# Shaping a minibinder for a Holliday junction resolvase

Our target was a Holliday junction resolvase from Paenibacillus, or possibly one domain of it. Enzymes of this kind cut four-way DNA junctions.

Target sequence: MIKFTVYGAPVAQGRPRATTATGFVKMYDPAKSKHYKDYVRLASREYAPPHPLQGALGLEVIAYRPLTSVIRKSLKKAAAAEKGEILPLTKPDADNYLKGITDALTNIMWVDDSQVVEATVKKRYSAKPRIEISIWEVSA

The starting binder, 82 residues long: MKSILDLLYFLLEIFEKRRGSKIEEPIVEEAIKQGFDPKSIRKFLNFLIANLEEKKDYESEVSVDDAIEYIEELIEELEENQ

The two are predicted to dock like this:
């Protein structure tokens, strides 16, 4: 099992954008989403196996968003949020966090994202914004 | 190989000498001397700047003091959970 944490406010996979600034339609990944994935890649390398894993894998991703100002200013709400009793019901969607992390870890933890045969993603609040990542082998 | 914590301490040391300034292009020569890949430094700085720019409501650039504060928070979190 590989388990590690990437500290900092999580950034979900952004939607590709089209631009006509040069008179042509151009598709691109938003800069913030790209920079976050580069950071995840950088932080994950010290936990990577010597060679990317080859078999069927499970993945869990828990995205801990920063507390909102309303939650942070109330000790009661902050404690409830830390316990998972106040949950983030706003965008970004949980699947976009999973998509961004799966993209970032390809060619580091595994060869191809098709190897991930089971996946769980959760979004939460925390006073310590971070992403927690767990990777395991699925036994045959 | 250098850890994310090693990188954070390296940047903290450099930025402490530059308080009151704006963040500039990567510190290439010093990074190489300390055994860091300059591309990794640049990637972390891109993340850091993007994160800090979201917190500013104006078109002002991110300062070295802003970077120091954020890096110190990351170091504290990493060391607290080790």
């Amino acid at each position: 099992m590989i388990k590690f944490t990437v500290y900092g406010a999580p950034v979900a996979q952004g939607r590709p954008r089209a631009t006509t600034a040069t008179g042509f339609v151009k598709m691109y990944d938003p800069a913030k989403s790209k920079h976050y994935k580069d950071y995840v890649r950088l932080a994950s390398r010290e936990y990577a196996p010597p060679h990317p894993l080859q078999g069927a894998l499970g993945l869990e991703v828990i995205a801990y968003r920063p507390l909102t100002s309303v939650i942070r200013k109330s000790l009661k709400k902050a404690a409830a949020a830390e316990k998972g009793e106040i949950l983030p019901l706003t965008k970004p969607d949980a699947d976009n966090y999973l998509k961004g992390i799966t993209d970032a870890l390809t060619n580091i933890m595994w060869v191809d994202d098709s190897q991930v045969v089971e996946a769980t993603v959760k979004k939460r609040y925390s006073a310590k914004p971070r992403i927690e990542i767990s990777i395991w082998e699925v036994s045959a | 190989m250098k850890s994310i914590l090693d990188l954070l301490y390296f940047l903290l040391e450099i930025f402490e000498k530059r308080r009151g300034s704006k963040i500039e292009e990567p510190i290439v020569e010093e990074a190489i001397k300390q055994g860091f890949d300059p591309k990794s430094i640049r990637k972390f700085l891109n993340f850091l700047i993007a994160n800090l720019e979201e917190k500013k409501d104006y078109e002002s650039e991110v300062s070295v003091d802003d970077a120091i504060e954020y890096i110190e928070e990351l170091i504290e979190e990493l060391e607290e959970n080790q």

The target site combined a helical face, including Lys32, His35, Tyr36, Asp38, Tyr39, Leu42, Ala43, Arg45 and Glu46, with Tyr7 on a strand and loop residues such as Ala9 and Lys128.

Every structure and binding effect here came from computation, not experiment. We'll compare each mutant with the parent sequence, meaning the best design up to that point. All mutations were in the binder.

## Tyrosine in place of Phe44, proline in place of Ala50, methionines in place of Leu74 and Glu77

The predicted consequence was greatly weakened binding. In the parent, Phe44 had rested on the target's Tyr39, and Leu74 and Glu77 on its Tyr7. The mutant could not be placed reliably. Proline may have distorted helix 3, but four simultaneous changes left the cause open.

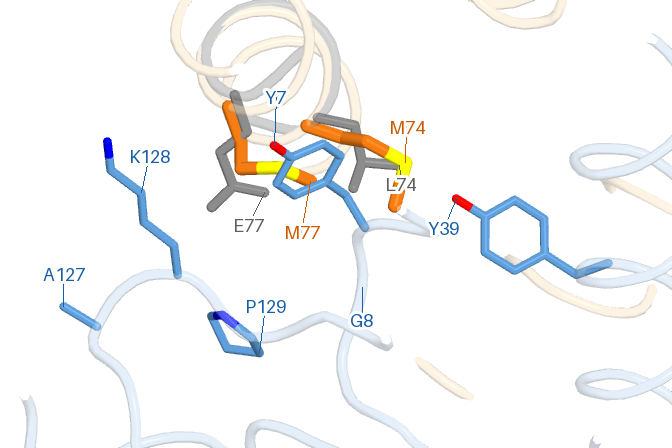
Met74 and Met77, overlaid on the parent's pose near target Tyr7 and Lys128, with old side chains gray, new ones orange and target residues blue. Here and below, any dashes link polar atoms that lie close in one sampled model; only those that persist from model to model count as bonds in the text.

## Serine in place of Asn51

This mutation rendered the modelled binder much stickier toward the target. Asn51, in helix 3, had only grazed the target's Ala9, and serine made no lasting contact, so the contacts did not explain the gain. This mutant became the parent sequence.

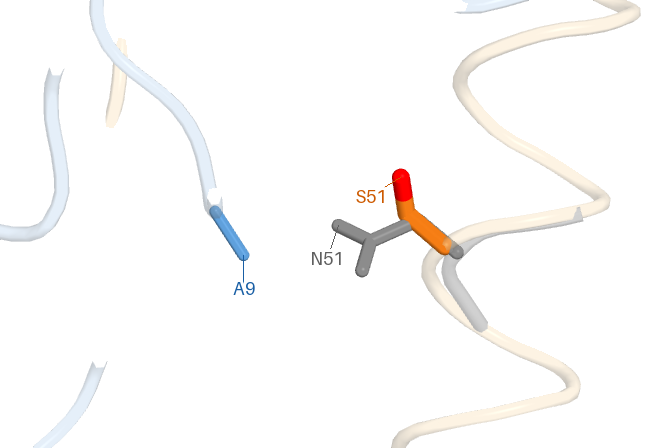
Serine in place of Asn51, beside target Ala9.

## Glutamine in place of Met1

According to the prediction, this mutant bound far worse than the parent. Met1, at the binder's tip, had lain against the target's Arg45, and glutamine lost that contact. Methionine's greasy chain probably suited the hydrocarbon stem of arginine better than a polar amide did.

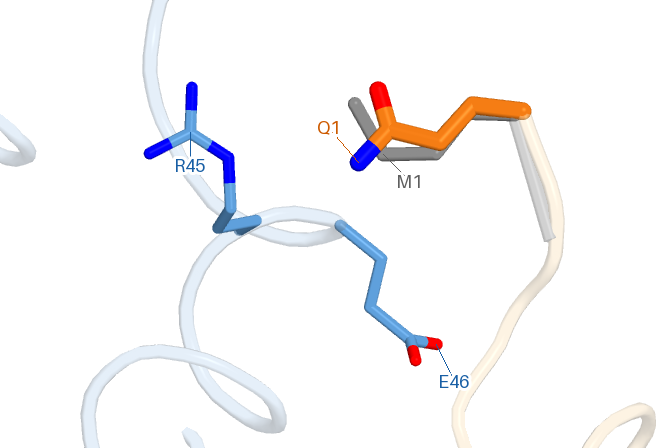
Glutamine in place of Met1, near target Arg45 and Glu46.

## Glycine in place of Asn46, tyrosine in place of Glu54

This pair probably bound much worse, going by the model. Asn46 had leaned on the target's His35, while Glu54 formed a salt bridge with its Lys32. No dependable pose emerged. Losing either the side chain or the charge could have been responsible.

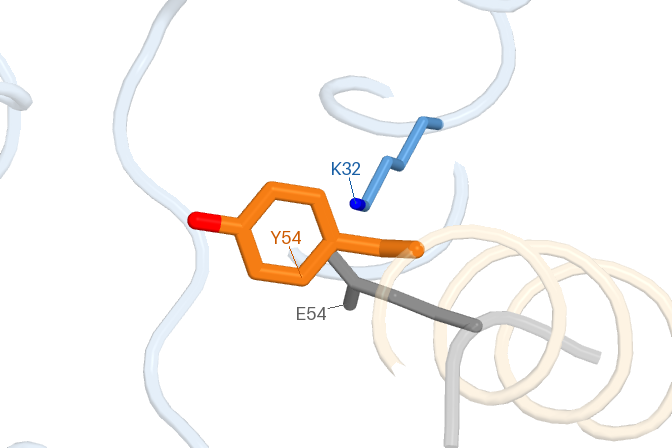
Tyrosine in place of Glu54, near target Lys32.

## Glycine in place of Ala50, glutamine in place of Glu54

The computed consequence was a steep drop in binding. Glutamine still reached the target's Lys32, but a neutral hydrogen bond replaced the salt bridge. Position 50 went from brushing the target's His35 to brushing Lys32. Glycine may also have loosened helix 3, so the lost charge was only one suspect.

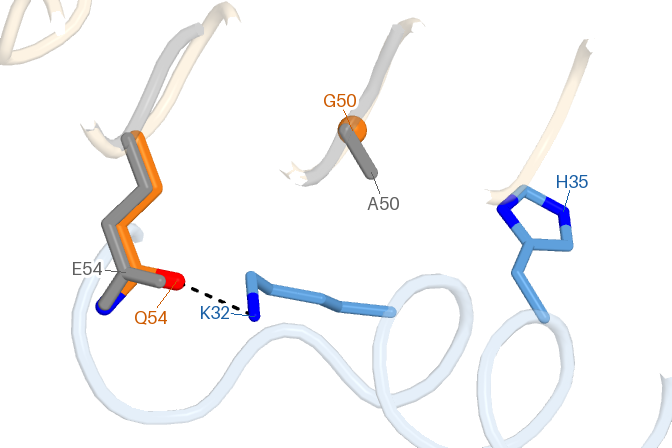
Gly50 and Gln54, with target Lys32 and His35.

## Leucines in place of Lys43 and Tyr70

These mutations made the binder far less sticky in the prediction. Lys43 had sat against the target's Asp38, and Tyr70 had skimmed its Gly8 and Ala9. The mutant's placement was uncertain. Leucine offered no positive charge to complement the aspartate, which may have contributed.

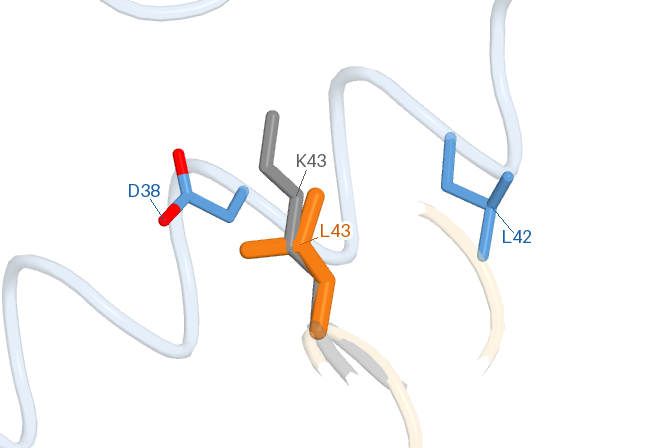
Leucine in place of Lys43, near target Asp38 and Leu42.

## Histidine in place of Glu77

The prediction had this mutant binding about as well as the parent. Histidine, in helix 4, kept glutamate's contact with the target's Tyr7 and also reached its Lys128. That extra contact brought no clear benefit, and the parent sequence stayed.

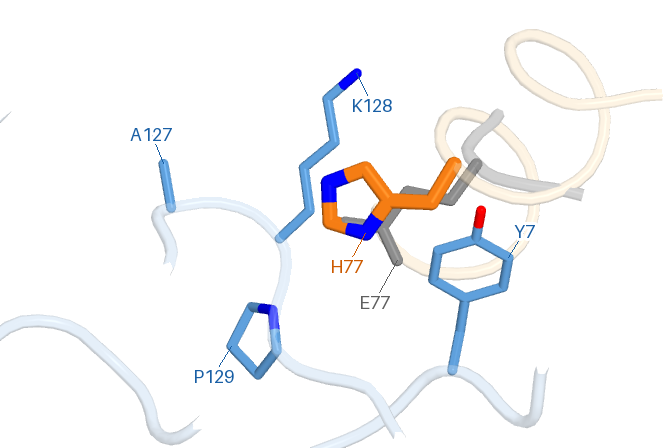
Histidine in place of Glu77, by target Tyr7 and Lys128.

## Valine in place of Ser40, asparagine in place of Glu54, alanine in place of Leu78, phenylalanine in place of Glu80

This mutant was expected to bind much worse. Glu54 and Glu80 had paired with the target's Lys32 and Lys128, Leu78 had covered part of its Tyr7, and Ser40 had grazed its Leu42. No convincing complex formed. Removing both acids and shrinking the leucine could each have hurt.

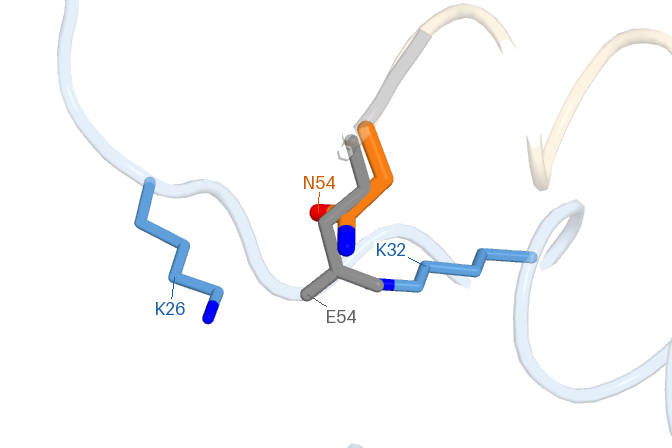
Asparagine in place of Glu54, near target Lys26 and Lys32.

## Threonine in place of Ser3, alanine in place of Lys43, glutamine in place of Asp65, phenylalanine in place of Tyr70

The result was sharply weakened binding in the model. Thr3 and the binder's Ser40 gained firmer contacts with the target's Glu46 and Leu42, respectively, while position 65 stayed out of contact. Ala43 still touched the target's Asp38, but without a charge. Phe70 lost tyrosine's light touch on the target's loop, and the binder's Ile4 left the target's Tyr39. No single cause stood out.

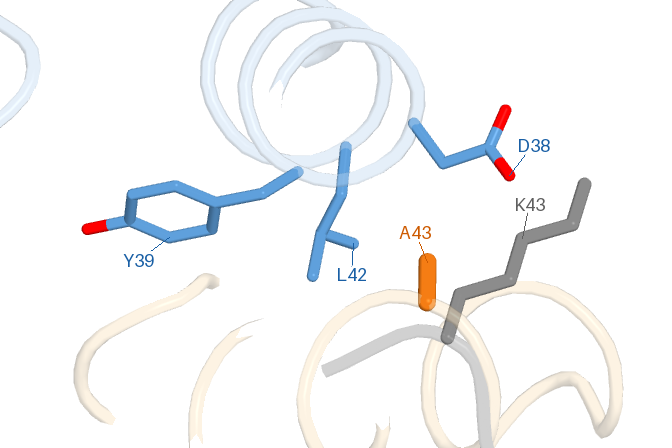
Alanine in place of Lys43, with target Asp38, Tyr39 and Leu42.

## Threonine in place of Asn46

This lone mutation left the binder far less sticky, as computed. Asparagine had nestled against the target's His35, whereas the mutant had no trustworthy pose. Threonine branches close to the backbone and perhaps could not reproduce that fit on helix 3.

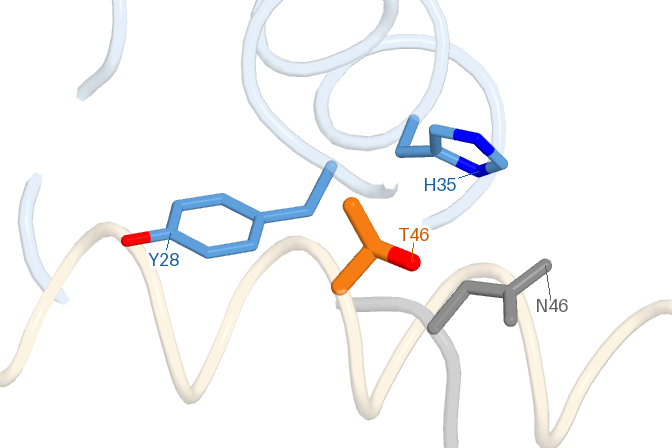
Threonine in place of Asn46, near target Tyr28 and His35.

## Proline in place of Glu54

By the prediction, this mutant bound far worse than the parent. The salt bridge to the target's Lys32 vanished, and the binder's Ile4 lost the target's Tyr39. Proline lacks both the charge and the backbone hydrogen a helix uses, so either could have mattered.

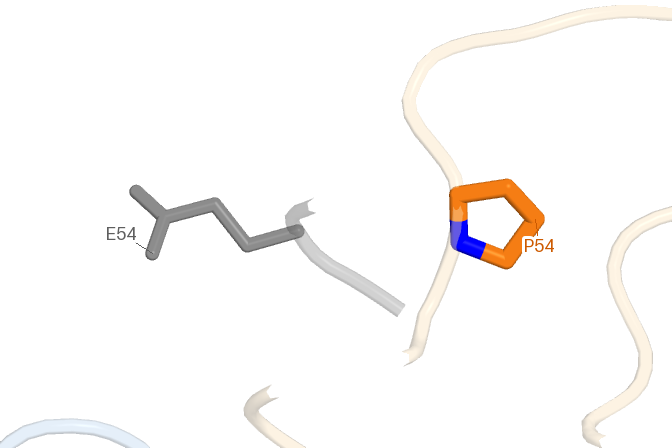
Proline in place of Glu54, with the old binder overlaid on the new pose and no target residue near enough to draw.

## Tyrosine in place of Ser40

This one probably bound much worse, the model suggested. Serine, in helix 3, had only just reached the target's Leu42, and the mutant could not be docked with confidence. A bulky, rigid ring may not have fitted there.

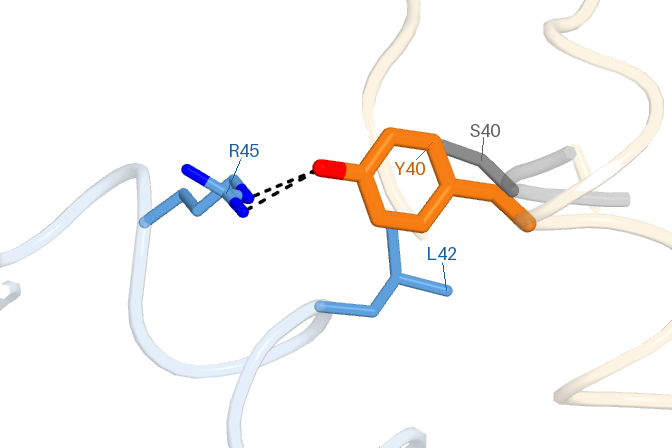
Tyrosine in place of Ser40, near target Leu42 and Arg45.

## Methionine in place of Phe44, leucine in place of Phe47, phenylalanine in place of Leu74, lysine in place of Glu80

The predicted consequence was a large loss of binding. Both phenylalanines had met the target's Tyr39, with Phe47 also reaching its His35 and Tyr36, and Leu74 had met its Tyr7. The new pose was unreliable. Two rings were gone from that aromatic patch, and Lys80 would plausibly repel the target's Lys128.

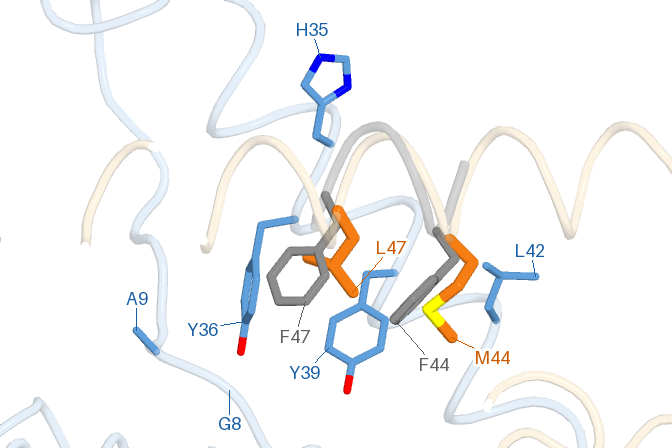
Met44 and Leu47, overlaid on the parent's pose near target His35, Tyr36 and Tyr39.

## Phenylalanine in place of Ser40, tryptophan in place of Phe47

Together these rendered the modelled binder much less sticky, with no clear pose. Tryptophan may have crowded Phe47's place among the target's His35, Tyr36 and Tyr39. But a ring at position 40 had already been costly alone, so we could not blame tryptophan.

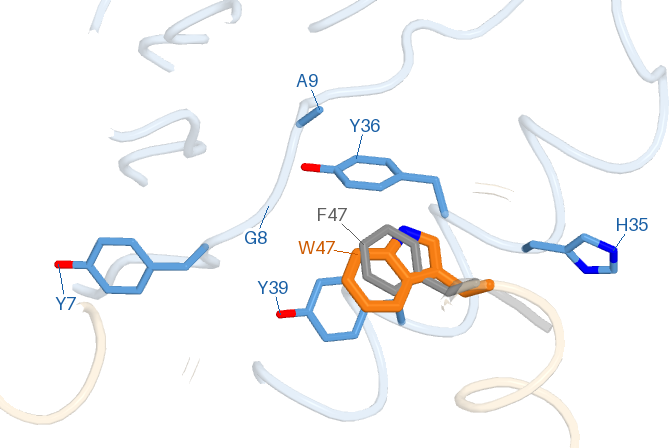
Tryptophan in place of Phe47, overlaid on the parent's pose near target His35, Tyr36 and Tyr39.

## Aspartate in place of Asn46, leucines in place of Phe47 and Tyr58, alanine in place of Glu77

According to the prediction, binding fell far below the parent's, and placement was again doubtful. Tyr58 had made no steady contact, but Asn46 and Phe47 had both touched the target's His35, and Glu77 its Tyr7. Disturbing both of those histidine contacts was one possible cause.

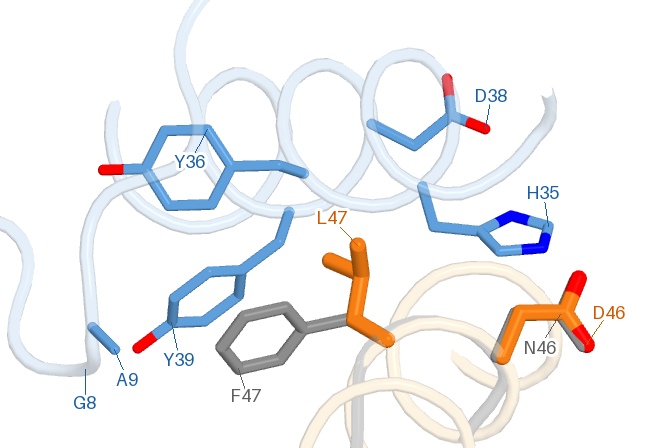
Asp46 and Leu47, overlaid on the parent's pose near target His35, Asp38 and Tyr39.

## Tyrosines in place of Phe44 and Glu54

This mutant was likely to bind much worse, as modelled, and found no secure pose. Position 44 added a hydroxyl to the ring that had faced the target's Tyr39, while position 54 lost the charge that had paired with its Lys32. Their effects could not be separated.

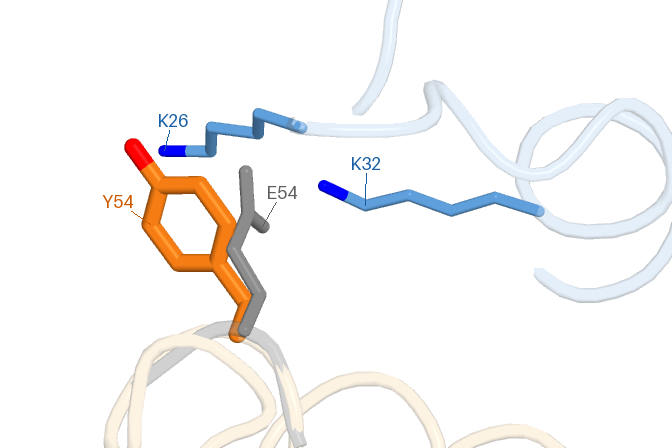
Tyrosine in place of Glu54, overlaid on the parent's pose near target Lys26 and Lys32.

## Glutamate in place of Ser40, histidine in place of Glu77

The computed consequence was strengthened binding. Where serine had grazed the target's Leu42, glutamate lay against it and formed a salt bridge with its Arg45. His77 again touched the target's Tyr7 and Lys128, and the binder's Ile4 traded the target's Tyr39 for its Ala43.

Since histidine alone had changed little, glutamate probably supplied the gain. Unlike the rings tried there, it was slender, flexible and charged to match arginine. Both mutations entered the parent sequence.

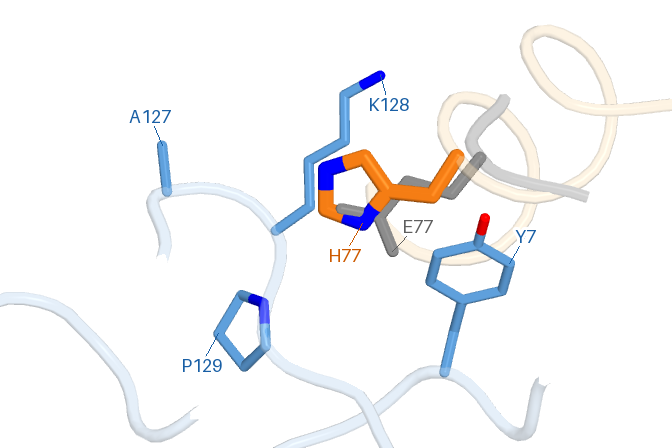
Histidine in place of Glu77, with target Tyr7, Ala127, Lys128 and Pro129.

## Threonine in place of Ser3, leucine in place of Ile4, lysine in place of Glu16, glutamine in place of Ser51

These mutations made the binder stickier in the prediction. Thr3 pressed on the target's Glu46, which serine had only brushed. Leu4, in helix 1, exchanged the target's Leu42 for its Tyr39, keeping the contact with its Ala43 and the backbone hydrogen bond to Glu46. Lys16 made no steady contact.

Gln51, longer than serine, reached the target's Ala9 and hydrogen-bonded to its backbone, while the binder's Tyr70 lost its own bond to that backbone. No mutation could be credited alone, and all four joined the parent sequence.

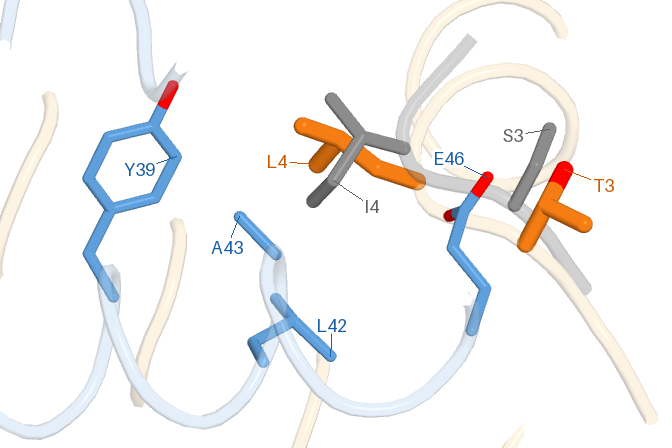
Thr3 and Leu4, with target Tyr39, Leu42, Ala43 and Glu46.

## Glutamate in place of Lys22

The prediction put this mutant far below the parent in binding. Neither side chain at this loop position made steady contact with the target, so the interface offered no explanation for the cost of reversing the charge.

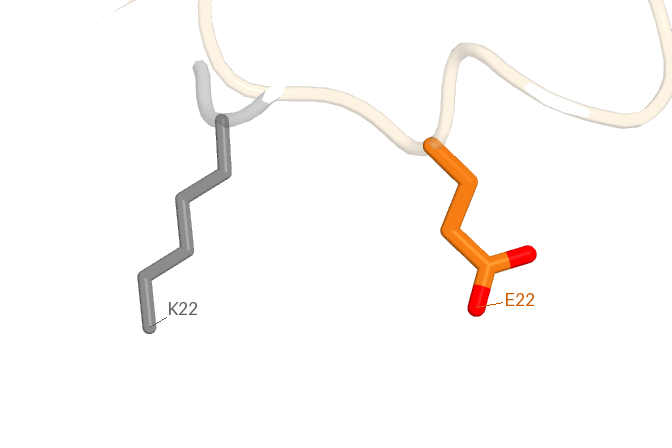
Glutamate in place of Lys22, with the old binder overlaid on the new pose and no target residue within drawing range.

## The final design and the target's preferences

The best design carried Thr3, Leu4, Lys16, Glu40, Gln51 and His77. Its interface was confidently modelled, and it was predicted to bind far better than the start.

Final sequence: MKTLLDLLYFLLEIFKKRRGSKIEEPIVEEAIKQGFDPKEIRKFLNFLIAQLEEKKDYESEVSVDDAIEYIEELIEHLEENQ

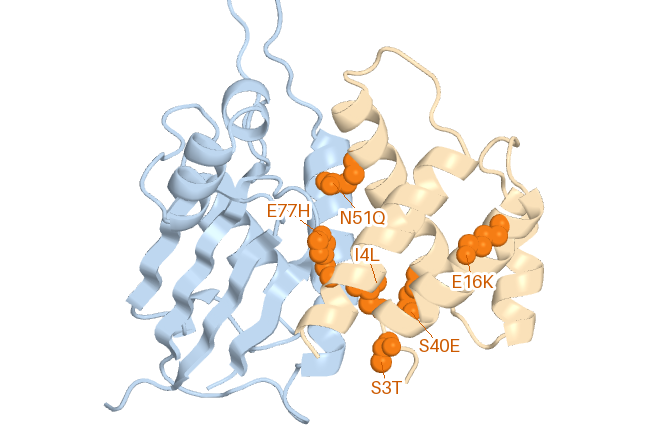
The final complex, target pale blue and binder pale orange, with side chains that differ from the start as orange spheres.

So what did the predictions favor? At the center, they favored binder Phe44 and Phe47 against the target's aromatic patch around Tyr36 and Tyr39, with binder Asn46 beside target His35. Greasy side chains flanked this: Met1 on target Arg45, Leu4 on target Tyr39 and Ala43, and Leu74 and Leu78 on target Tyr7. Position 77 accepted glutamate or histidine.

Around the edges, they favored complementary charge, with binder glutamates at 40, 54 and 80 facing the target's Arg45, Lys32 and Lys128, and binder Lys43 near its Asp38. Position 51 did well with either a small serine or, in combination, a glutamine reaching the target's Ala9 backbone. Many of these preferences rested on grouped mutations and remained tentative.

The clearest things to avoid, each predicted to be costly alone, were glutamine at binder position 1, glutamate at 22, tyrosine at 40, threonine at 46 and proline at 54. More broadly, every mutant that gave up Glu54 or altered either central phenylalanine was predicted to bind far worse.